# Editing an antibody Fv against a DUF739 family protein

The target was a DUF739 family protein from Bacillota.

Target sequence: MTFNYNKLRRKIIEKFSTQLAFSRAMRVSERTLSLKLNGKIYFTQDEIALATELLGIPQEEIQVYFFTSKVQDD

Starting Fv, numbered sequentially along each chain: VH: EVKLEESGAELVRPGASVTLSCAASGYTFTDFEMHWVKQPPVGGLEWIGTLSPNSGDTAYNQNFKGRATLTADKSSSTAYMELRSLTSEDSAVYYCTRESYDEDSGYTYIIPGYWGQGTSVTVSS VL: DIQMTQSPSSLSASLGGKVTITCQSSQDIKNYLGWYQHKPGKGPRLLIHYASTLQPDIPSRFSGSGSGRDYSFSISNLEPEDTATYYCLQYFGVTDTFGAGTKLELK

Backbone model:
Amino acid sequence: MTFNYNKLRRKIIEKFSTQLAFSRAMRVSERTLSLKLNGKIYFTQDEIALATELLGIPQEEIQVYFFTSKVQDD
Amino acid sequence: EVKLEESGAELVRPGASVTLSCAASGYTFTDFEMHWVKQPPVGGLEWIGTLSPNSGDTAYNQNFKGRATLTADKSSSTAYMELRSLTSEDSAVYYCTRESYDEDSGYTYIIPGYWGQGTSVTVSS
Amino acid sequence: DIQMTQSPSSLSASLGGKVTITCQSSQDIKNYLGWYQHKPGKGPRLLIHYASTLQPDIPSRFSGSGSGRDYSFSISNLEPEDTATYYCLQYFGVTDTFGAGTKLELK
Repeated sequence: MTFNYNKLRRKIIEKFSTQLAFSRAMRVSERTLSLKLNGKIYFTQDEIALATELLGIPQEEIQVYFFTSKVQDD
Repeated sequence: EVKLEESGAELVRPGASVTLSCAASGYTFTDFEMHWVKQPPVGGLEWIGTLSPNSGDTAYNQNFKGRATLTADKSSSTAYMELRSLTSEDSAVYYCTRESYDEDSGYTYIIPGYWGQGTSVTVSS
Repeated sequence: DIQMTQSPSSLSASLGGKVTITCQSSQDIKNYLGWYQHKPGKGPRLLIHYASTLQPDIPSRFSGSGSGRDYSFSISNLEPEDTATYYCLQYFGVTDTFGAGTKLELK
């Protein structure tokens, strides 16, 4: 299953200005973050928890940011 | 083998600019961030900033914002640092350094782990 | 930016002995702290990352510990090649910060 991260990307830029700044706060390389956002590798549960804390995402909104399906490409 | 080859020594006048280069080989250049670090003749190491060759994004130490510019050329696998408005306090050895990678976890550590030999910059009046 | 306070600034010790160096951060850095050895004429060498994890090929006589804001680095069974300046580095935030360094001399 592939996920659409468009809302997450916008939130990252809103709060951190760059993917690099967010990737550093996430403890991963910018390359690794790009692979996750492009659906090449998954976020771990710990990474989702950290990302929601860093971005100020309410727990009830986690599904919208991390689990929006990319249905048209299936 | 990871290899970072830095440009040669520079002798510059106060107020001028200098551009240092760091040619990378032995790995995929766009997969890892490149950092720059200052070693002054007296005092300790100082982190200058980080560049992602993948995206071109940068982050800078507050002390170098506005004076340092980090760039990269993907086609030559070379990172650059420009320092502007040089003073005698900028006389130092400057290192480029690539972040470390944990092969077992698939994560990059994001901590500098592979270092160039350093470039000496002397700012003389 | 996160401030790092490293102590002591210099240290003298005997061969075969043990030394301990500390770093304190201005905020919780969640163990994102490394330790470097730096010798004149060479680039720094990463010894430890994530507070306590030794890099490959680093002898176990080097060790790190700590959490939160308080971190320690120790060298046991001191050898002549351990003469160097040692730095901590925080890499928790968007920017990195080195400690001021500790110059170790062996008698």

The structures and changes in binding described here were all predicted by computation, and none was measured.

## Light-chain p.Phe92Leu

Light-chain p.Phe92Leu was predicted to be tolerated. In CDR-L3, Phe92 had only grazed target Arg24, whereas the leucine formed a hydrogen bond from its backbone to target Arg27. That bond called for no particular side chain and brought no evident advantage. The starting design remained the current lead.

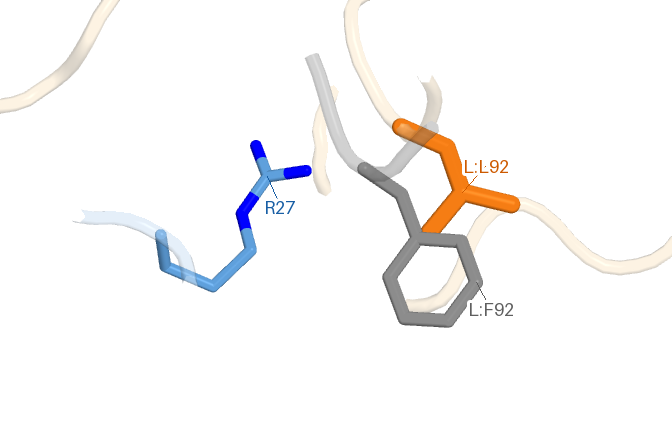
Light-chain p.Phe92Leu beside target Arg27, with the old side chain in gray, the new one in orange and target residues in blue. These views use one predicted model apiece and draw its polar contacts as dashes; a bond that most other predictions lack is treated as absent in the text.

## Heavy-chain p.Tyr107Asp

With heavy-chain p.Tyr107Asp, predicted binding was essentially unchanged. Tyr107 of CDR-H3 had rested against target Val28 and hydrogen-bonded to target Glu47, while the shorter aspartate made no lasting contact. The contacts did not explain why this loss cost so little. Tyrosine was retained.

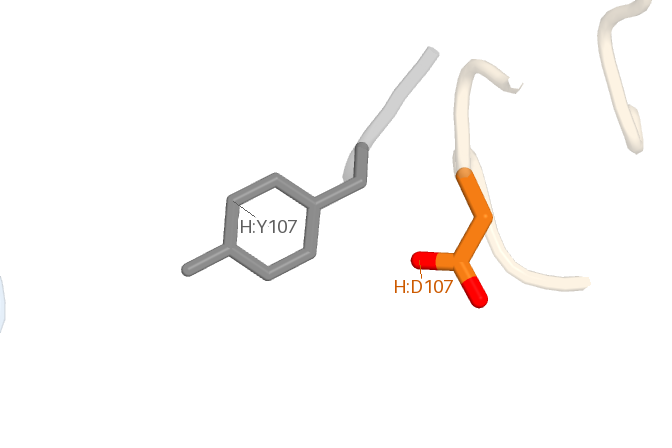
Heavy-chain p.Tyr107Asp, with the old binder laid onto the new pose and no target residue near enough to draw.

## Light-chain p.Val94Asp

The light-chain p.Val94Asp mutant was predicted to bind far worse and was set aside. Val94 of CDR-L3 had lain against target Ala21, its backbone hydrogen-bonded to target Arg24. The mutant could not be placed reliably on the target. One possible cause was the cost of stripping water from a carboxylate beside a nonpolar methyl group.

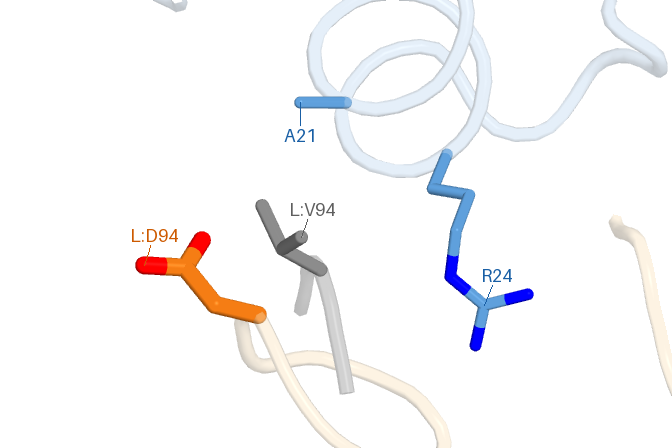
Light-chain p.Val94Asp laid onto the earlier design's pose, near target Ala21 and Arg24.

## Heavy-chain p.Glu99Gly + p.Ile110Pro

Heavy-chain p.Glu99Gly + p.Ile110Pro was predicted to stabilize the complex, and this mutant became the current lead. Both edits lay in CDR-H3. Glu99 had brushed target Ser29, and glycine made no steady contact. Proline kept the packing of Ile110 against target Arg24 and Val28, though not Arg27.

Elsewhere in the loop, heavy-chain Tyr107 gained packing against target Thr32 and Lys36 and a hydrogen bond to the lysine. Glycine frees a backbone and proline restrains it, so the pair may have reseated the loop, but neither edit could be credited alone.

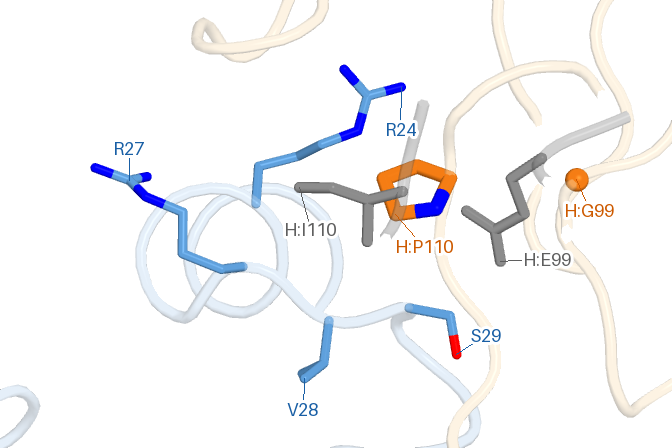
Heavy-chain p.Glu99Gly + p.Ile110Pro with target Arg24, Arg27, Val28 and Ser29.

## Heavy-chain p.Ser52Tyr + light-chain p.Gly93Asn

Predicted binding was much weaker with heavy-chain p.Ser52Tyr + light-chain p.Gly93Asn, and neither edit was kept. Ser52 of CDR-H2 had sat against target Glu30 and hydrogen-bonded to it, while the backbone of Gly93 in CDR-L3 had bonded to target Arg24. No dependable pose emerged for the mutant. Both edits added bulk at close contacts, so crowding at either site was plausible.

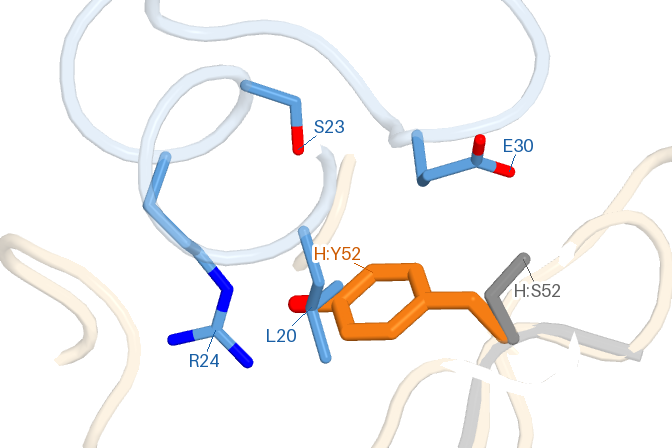
Heavy-chain p.Ser52Tyr laid onto the earlier design's pose, among target Leu20, Ser23, Arg24 and Glu30.

## Heavy-chain p.Asn54His

Heavy-chain p.Asn54His was predicted to destabilize the complex, so the current lead stood. Asn54 of CDR-H2 had hydrogen-bonded to target Glu30 and Arg31. Histidine still leaned on Arg31 but traded both bonds for one to target Ser34. Heavy-chain Ser55 exchanged its packing on target Glu30 for a hydrogen bond, and heavy-chain Pro110 lost its packing on target Arg24. The new bonds apparently did not make up for the losses.

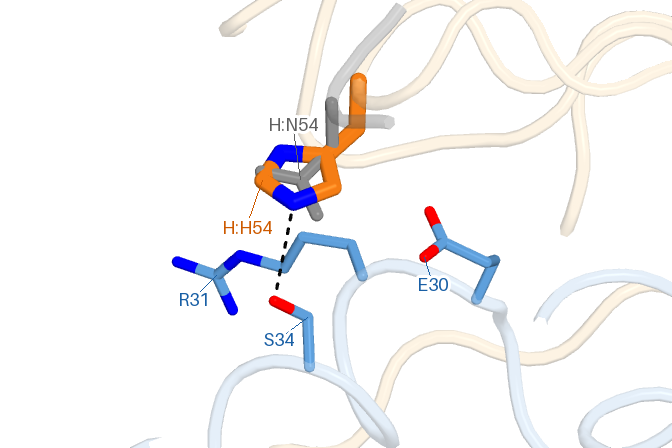
Heavy-chain p.Asn54His with target Glu30, Arg31 and Ser34.

## Heavy-chain p.Tyr109Ile

The heavy-chain p.Tyr109Ile mutant was predicted to bind more tightly and took over as the current lead. Tyr109 of CDR-H3 had pressed against Arg27 and Val28 in a target loop, whereas isoleucine only skimmed these residues and Ser29.

The gains appeared elsewhere. Heavy-chain Thr50 met target Leu20, heavy-chain Pro110 shifted its packing from target Arg24 to Arg27, and the backbone of light-chain Phe92 bonded to that same Arg27. Removing the large ring may have let the neighboring loops settle closer.

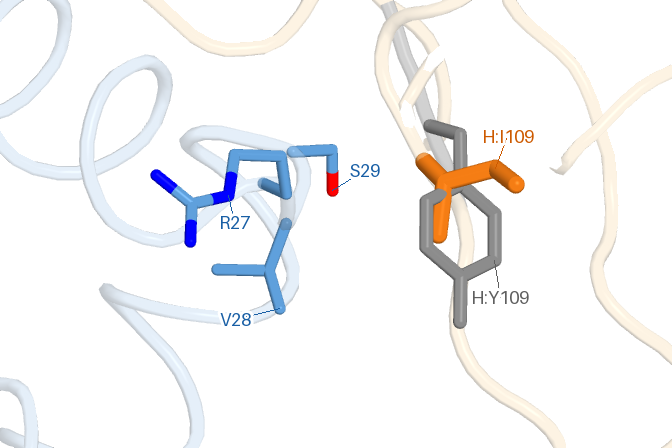
Heavy-chain p.Tyr109Ile beside target Arg27, Val28 and Ser29.

## Light-chain p.Gly93Ser + p.Asp96Tyr

Light-chain p.Gly93Ser + p.Asp96Tyr was predicted to be severely damaging and was dropped. In CDR-L3, Ser93 made only glancing contact with target Arg24, as the glycine had. Asp96 had formed a salt bridge with that arginine, which tyrosine replaced with packing and a hydrogen bond.

On the heavy chain, Glu33 gained a salt bridge to target Arg24, and Asn54 gained bonds to target Arg31 and Ser34. However, Thr50 lost its contacts with target Leu20 and Arg24, and Tyr107 its packing on target Glu47. Losing the original charge pair was a likely cause, although the serine could have contributed.

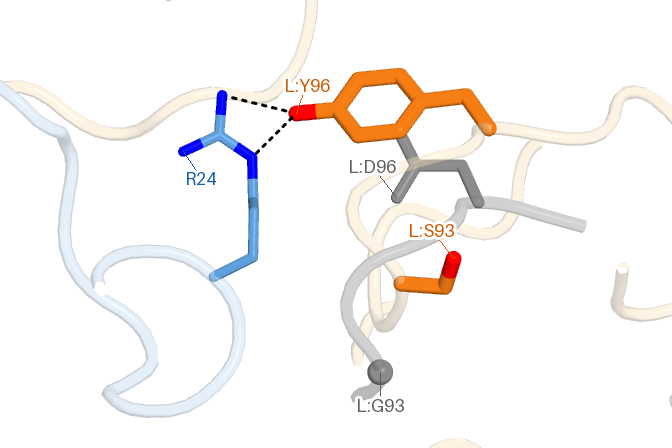
Light-chain p.Gly93Ser + p.Asp96Tyr around target Arg24.

## Heavy-chain p.Ser52Arg + light-chain p.Tyr32Gln

The mutant carrying heavy-chain p.Ser52Arg + light-chain p.Tyr32Gln was predicted to bind far more weakly and went no further. Ser52 had hydrogen-bonded to target Glu30, and Tyr32 of CDR-L1 had rested on target Arg27. The mutant's pose was too uncertain to assign contacts. Arginine might complement the glutamate's charge yet, like tyrosine, be too large for the serine's place. Removal of the light-chain ring offered a second explanation.

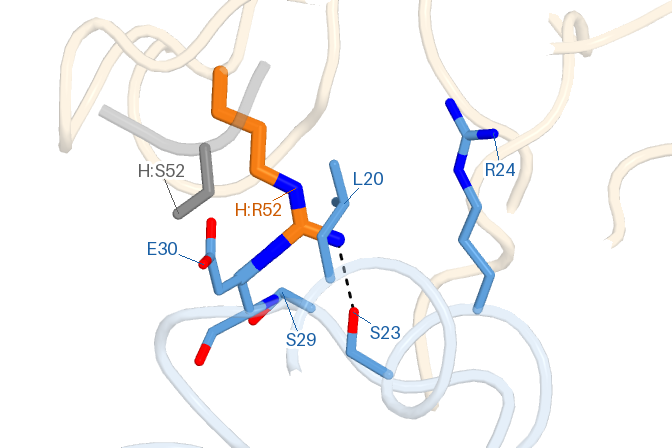
Heavy-chain p.Ser52Arg with target Leu20, Arg24, Ser29 and Glu30.

## Heavy-chain p.Glu33Ala + p.Asn54Gln

Heavy-chain p.Glu33Ala + p.Asn54Gln was predicted to destabilize the complex greatly, leaving the current lead in place. Glu33 of CDR-H1 had packed against target Leu20 and Ser29 and hydrogen-bonded to the backbone of target Glu30. Asn54 had also bonded to Glu30, while touching target Arg31. No reliable pose was found. Alanine lacks a polar side chain and glutamine extends the amide, so either edit could have upset recognition of Glu30.

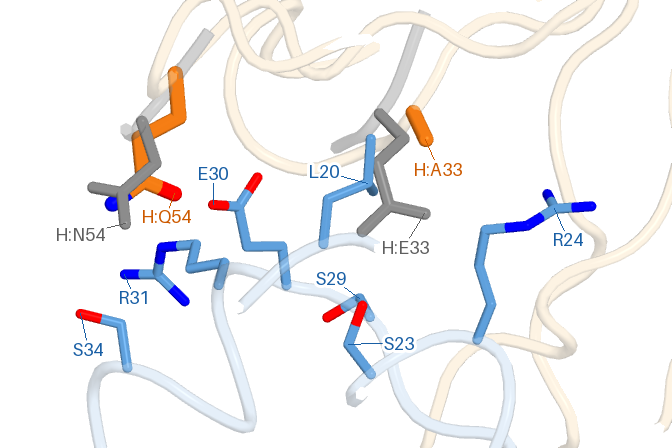
Heavy-chain p.Glu33Ala + p.Asn54Gln near target Leu20, Ser29, Glu30 and Arg31.

## Heavy-chain p.Asp31Tyr

Heavy-chain p.Asp31Tyr made little difference to predicted binding and was not adopted. Asp31 of CDR-H1 had formed a salt bridge with target Arg31, and tyrosine packed against that residue instead. Arginine offers both a charge and a flat face for an aromatic ring, and here the two kinds of contact seemed interchangeable.

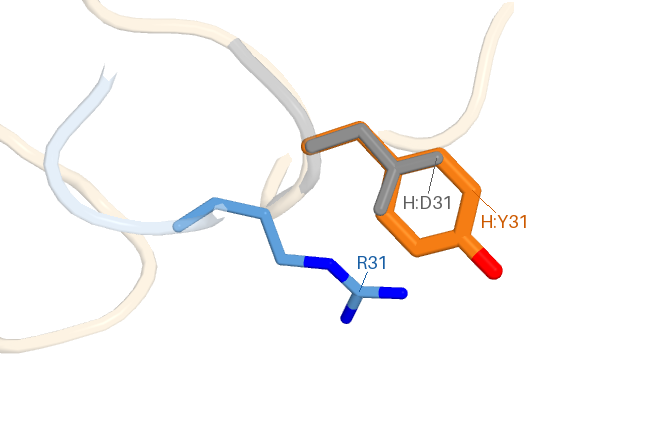
Heavy-chain p.Asp31Tyr beside target Arg31.

## Heavy-chain p.Asn54His on the Ile109 background

Introduced into the current lead, which now carried Ile109, heavy-chain p.Asn54His was predicted to be tolerated. Histidine preserved both of the asparagine's contacts, the hydrogen bond to target Glu30 and the packing on target Arg31. Light-chain Tyr91 also came to rest on target Arg27. Set beside the earlier histidine mutant, this suggested that the ring was acceptable when the Glu30 bond survived. Asparagine was retained.

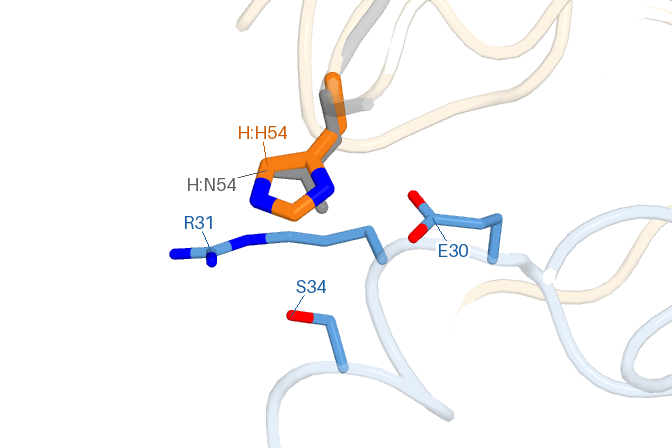
Heavy-chain p.Asn54His on the Ile109 background, with target Glu30, Arg31 and Ser34.

## Heavy-chain p.Glu33Asp

Predicted binding was stronger with heavy-chain p.Glu33Asp, which was carried into the current lead. Aspartate gave up the glutamate's packing on target Leu20 but kept the contact with target Ser29 and the hydrogen bond to the backbone of target Glu30. Heavy-chain Trp47, a framework residue, newly packed against target Arg24. The shorter acid may have made the same bond with less flexibility to lose, while leaving room for a closer fit.

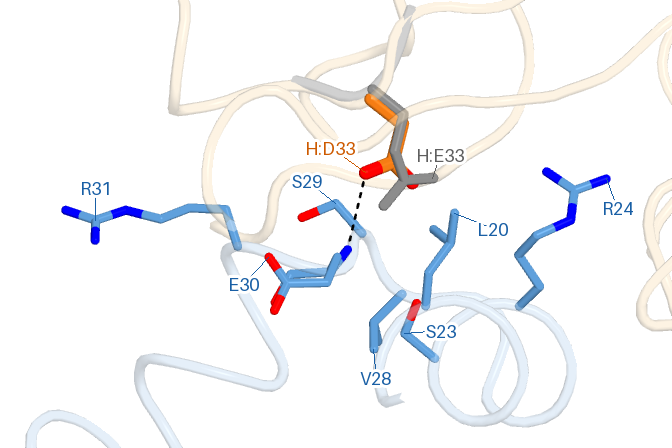
Heavy-chain p.Glu33Asp among target Leu20, Arg24, Ser29 and Glu30.

## Heavy-chain p.Asp57Trp + light-chain p.Phe92Glu

Heavy-chain p.Asp57Trp + light-chain p.Phe92Glu was predicted to be highly damaging, and both edits were discarded. Despite lying near the like charge of target Glu30, Asp57 of CDR-H2 had packed on target Thr18 and Leu20 and bonded to the backbone of target Gln19 and Leu20. Phe92 had packed on target Arg27 and bonded to it through its own backbone.

The mutant had no trustworthy pose. A carboxylate suits the exposed backbone NH groups at the start of a helix, and tryptophan cannot accept such bonds. This was a plausible cause, but it could not be separated from the light-chain edit.

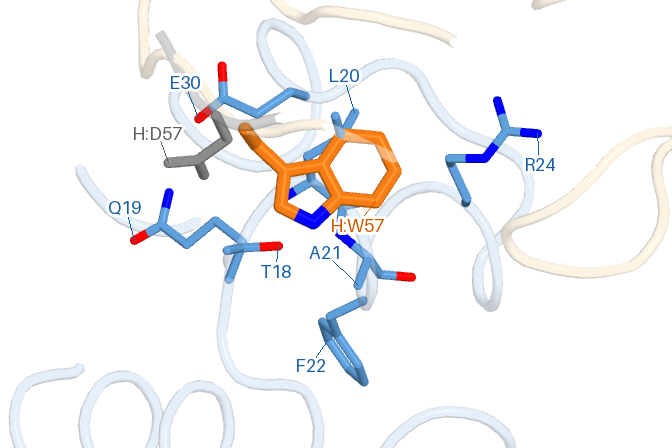
Heavy-chain p.Asp57Trp laid onto the earlier design's pose, near target Thr18, Gln19, Leu20 and Glu30.

## Heavy-chain p.Thr58Met + light-chain p.Val94Ser

The heavy-chain p.Thr58Met + light-chain p.Val94Ser mutant was predicted to bind about as well as the current lead, which was kept. Position 58 of CDR-H2 only grazed target Thr18 and Leu20 with either side chain. Ser94 lost the valine's packing on target Ala21 but retained the backbone bond to target Arg24. That packing thus appeared dispensable, suggesting that the earlier aspartate had suffered from its charge or shape.

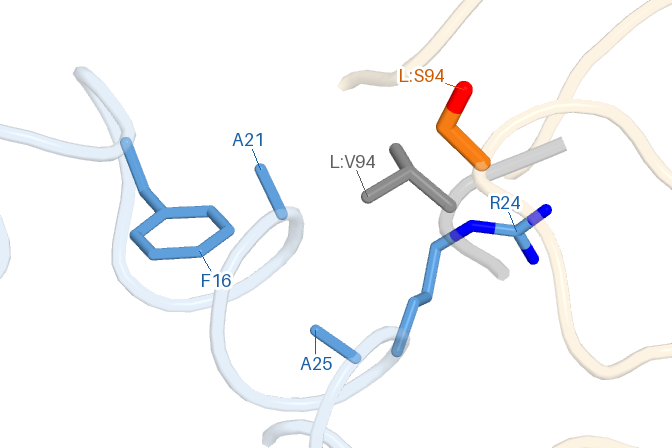
Light-chain p.Val94Ser with target Phe16, Ala21, Arg24 and Ala25.

## Heavy-chain p.Ile109Val

Heavy-chain p.Ile109Val was predicted to be neutral, and isoleucine stayed. Both side chains made only light contact with target Arg27, Val28 and Ser29. This fitted the idea that the position benefited from being smaller than tyrosine, with one carbon more or less mattering little.

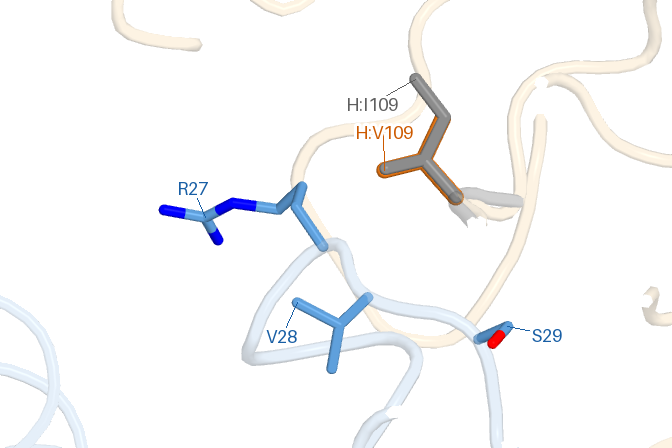
Heavy-chain p.Ile109Val beside target Arg27, Val28 and Ser29.

## Heavy-chain p.Tyr107Gly + light-chain p.Tyr32His

With heavy-chain p.Tyr107Gly + light-chain p.Tyr32His, the Fv was predicted to bind worse, and the pair was not carried forward. Tyr107 had by now spanned target Val28, Thr32, Lys36, Ile41 and Glu47, hydrogen-bonding to the lysine and glutamate. Glycine merely brushed target Thr32. His32 rested on target Arg27 as the tyrosine had. The heavy-chain edit therefore looked the likelier cause, since Tyr107 had much more to lose than when aspartate replaced it.

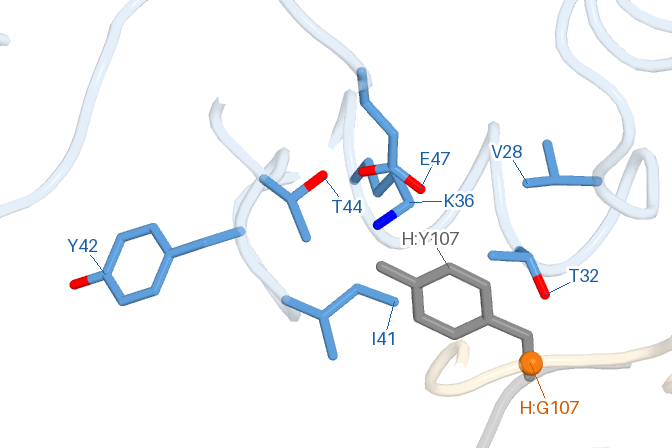
Heavy-chain p.Tyr107Gly with target Val28, Thr32, Lys36, Ile41 and Glu47.

## Light-chain p.Tyr32His

On its own, light-chain p.Tyr32His left predicted binding about the same and was not adopted. The smaller ring again packed against target Arg27 in place of tyrosine. This pointed to heavy-chain p.Tyr107Gly as the source of the preceding mutant's predicted loss.

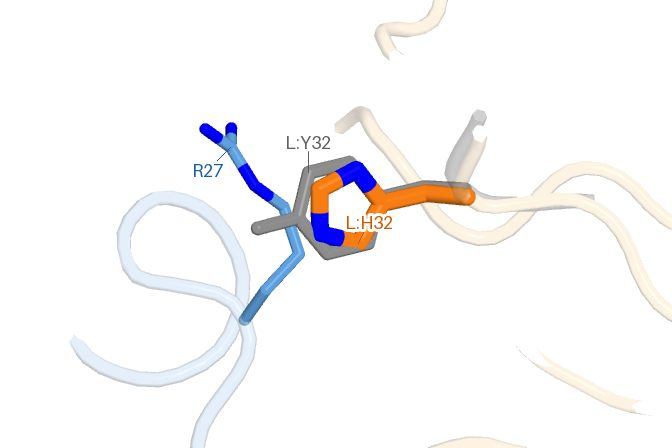
Light-chain p.Tyr32His beside target Arg27.

## The resulting design and the target's preferences

The best design carried heavy-chain p.Glu33Asp + p.Glu99Gly + p.Tyr109Ile + p.Ile110Pro, with the light chain unchanged. It was predicted to bind far better than the starting Fv, and its interface was modelled with confidence.

Its sequence: VH: EVKLEESGAELVRPGASVTLSCAASGYTFTDFDMHWVKQPPVGGLEWIGTLSPNSGDTAYNQNFKGRATLTADKSSSTAYMELRSLTSEDSAVYYCTRGSYDEDSGYTIPIPGYWGQGTSVTVSS VL: DIQMTQSPSSLSASLGGKVTITCQSSQDIKNYLGWYQHKPGKGPRLLIHYASTLQPDIPSRFSGSGSGRDYSFSISNLEPEDTATYYCLQYFGVTDTFGAGTKLELK

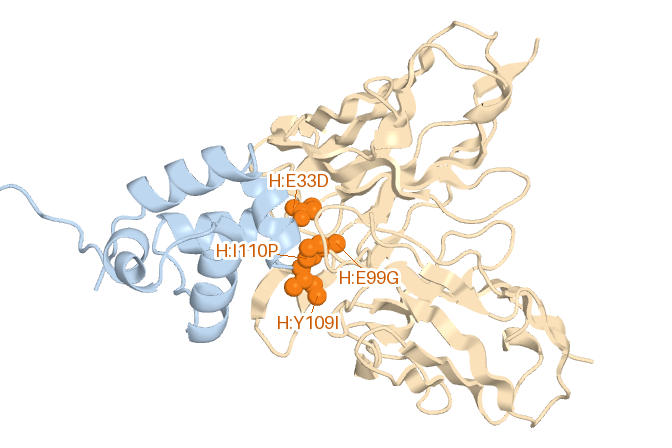
The final complex, with the target in pale blue, the binder in pale orange and the side chains that differ from the start as orange spheres.

The predictions favored short polar side chains around the target's helical residues Leu20 and Glu30. Heavy-chain Asp33 and Asp57 bonded to the target backbone there, and heavy-chain Ser52 and Asn54 bonded to Glu30. Mutants with bulky residues at heavy-chain 52 or 57 were predicted to bind far worse, though each carried a second edit. Histidine at heavy-chain 54 was tolerated only where it kept the Glu30 bond.

The target's arginines differed in their modelled needs. Arg24 was best served by the charge of light-chain Asp96, supported by heavy-chain Trp47 and Thr50 and the backbone of light-chain 94. That last position accepted valine or serine, but aspartate was strongly disfavored. Target Arg27 packed against rings, namely heavy-chain Pro110, light-chain Phe92 and either tyrosine or histidine at light-chain 32. Target Arg31 accepted an acid or an aromatic ring at heavy-chain 31.

In CDR-H3, the predictions favored Gly99 together with Pro110, and a compact branched residue over tyrosine at 109. In that setting, heavy-chain Thr108 hydrogen-bonded to target Ser29 and Thr32, while heavy-chain Tyr107 reached target Lys36 and Glu47 and was best kept. Overall, the predictions favored a smaller side chain that let its neighbors engage the target over added bulk where a short polar residue already fitted.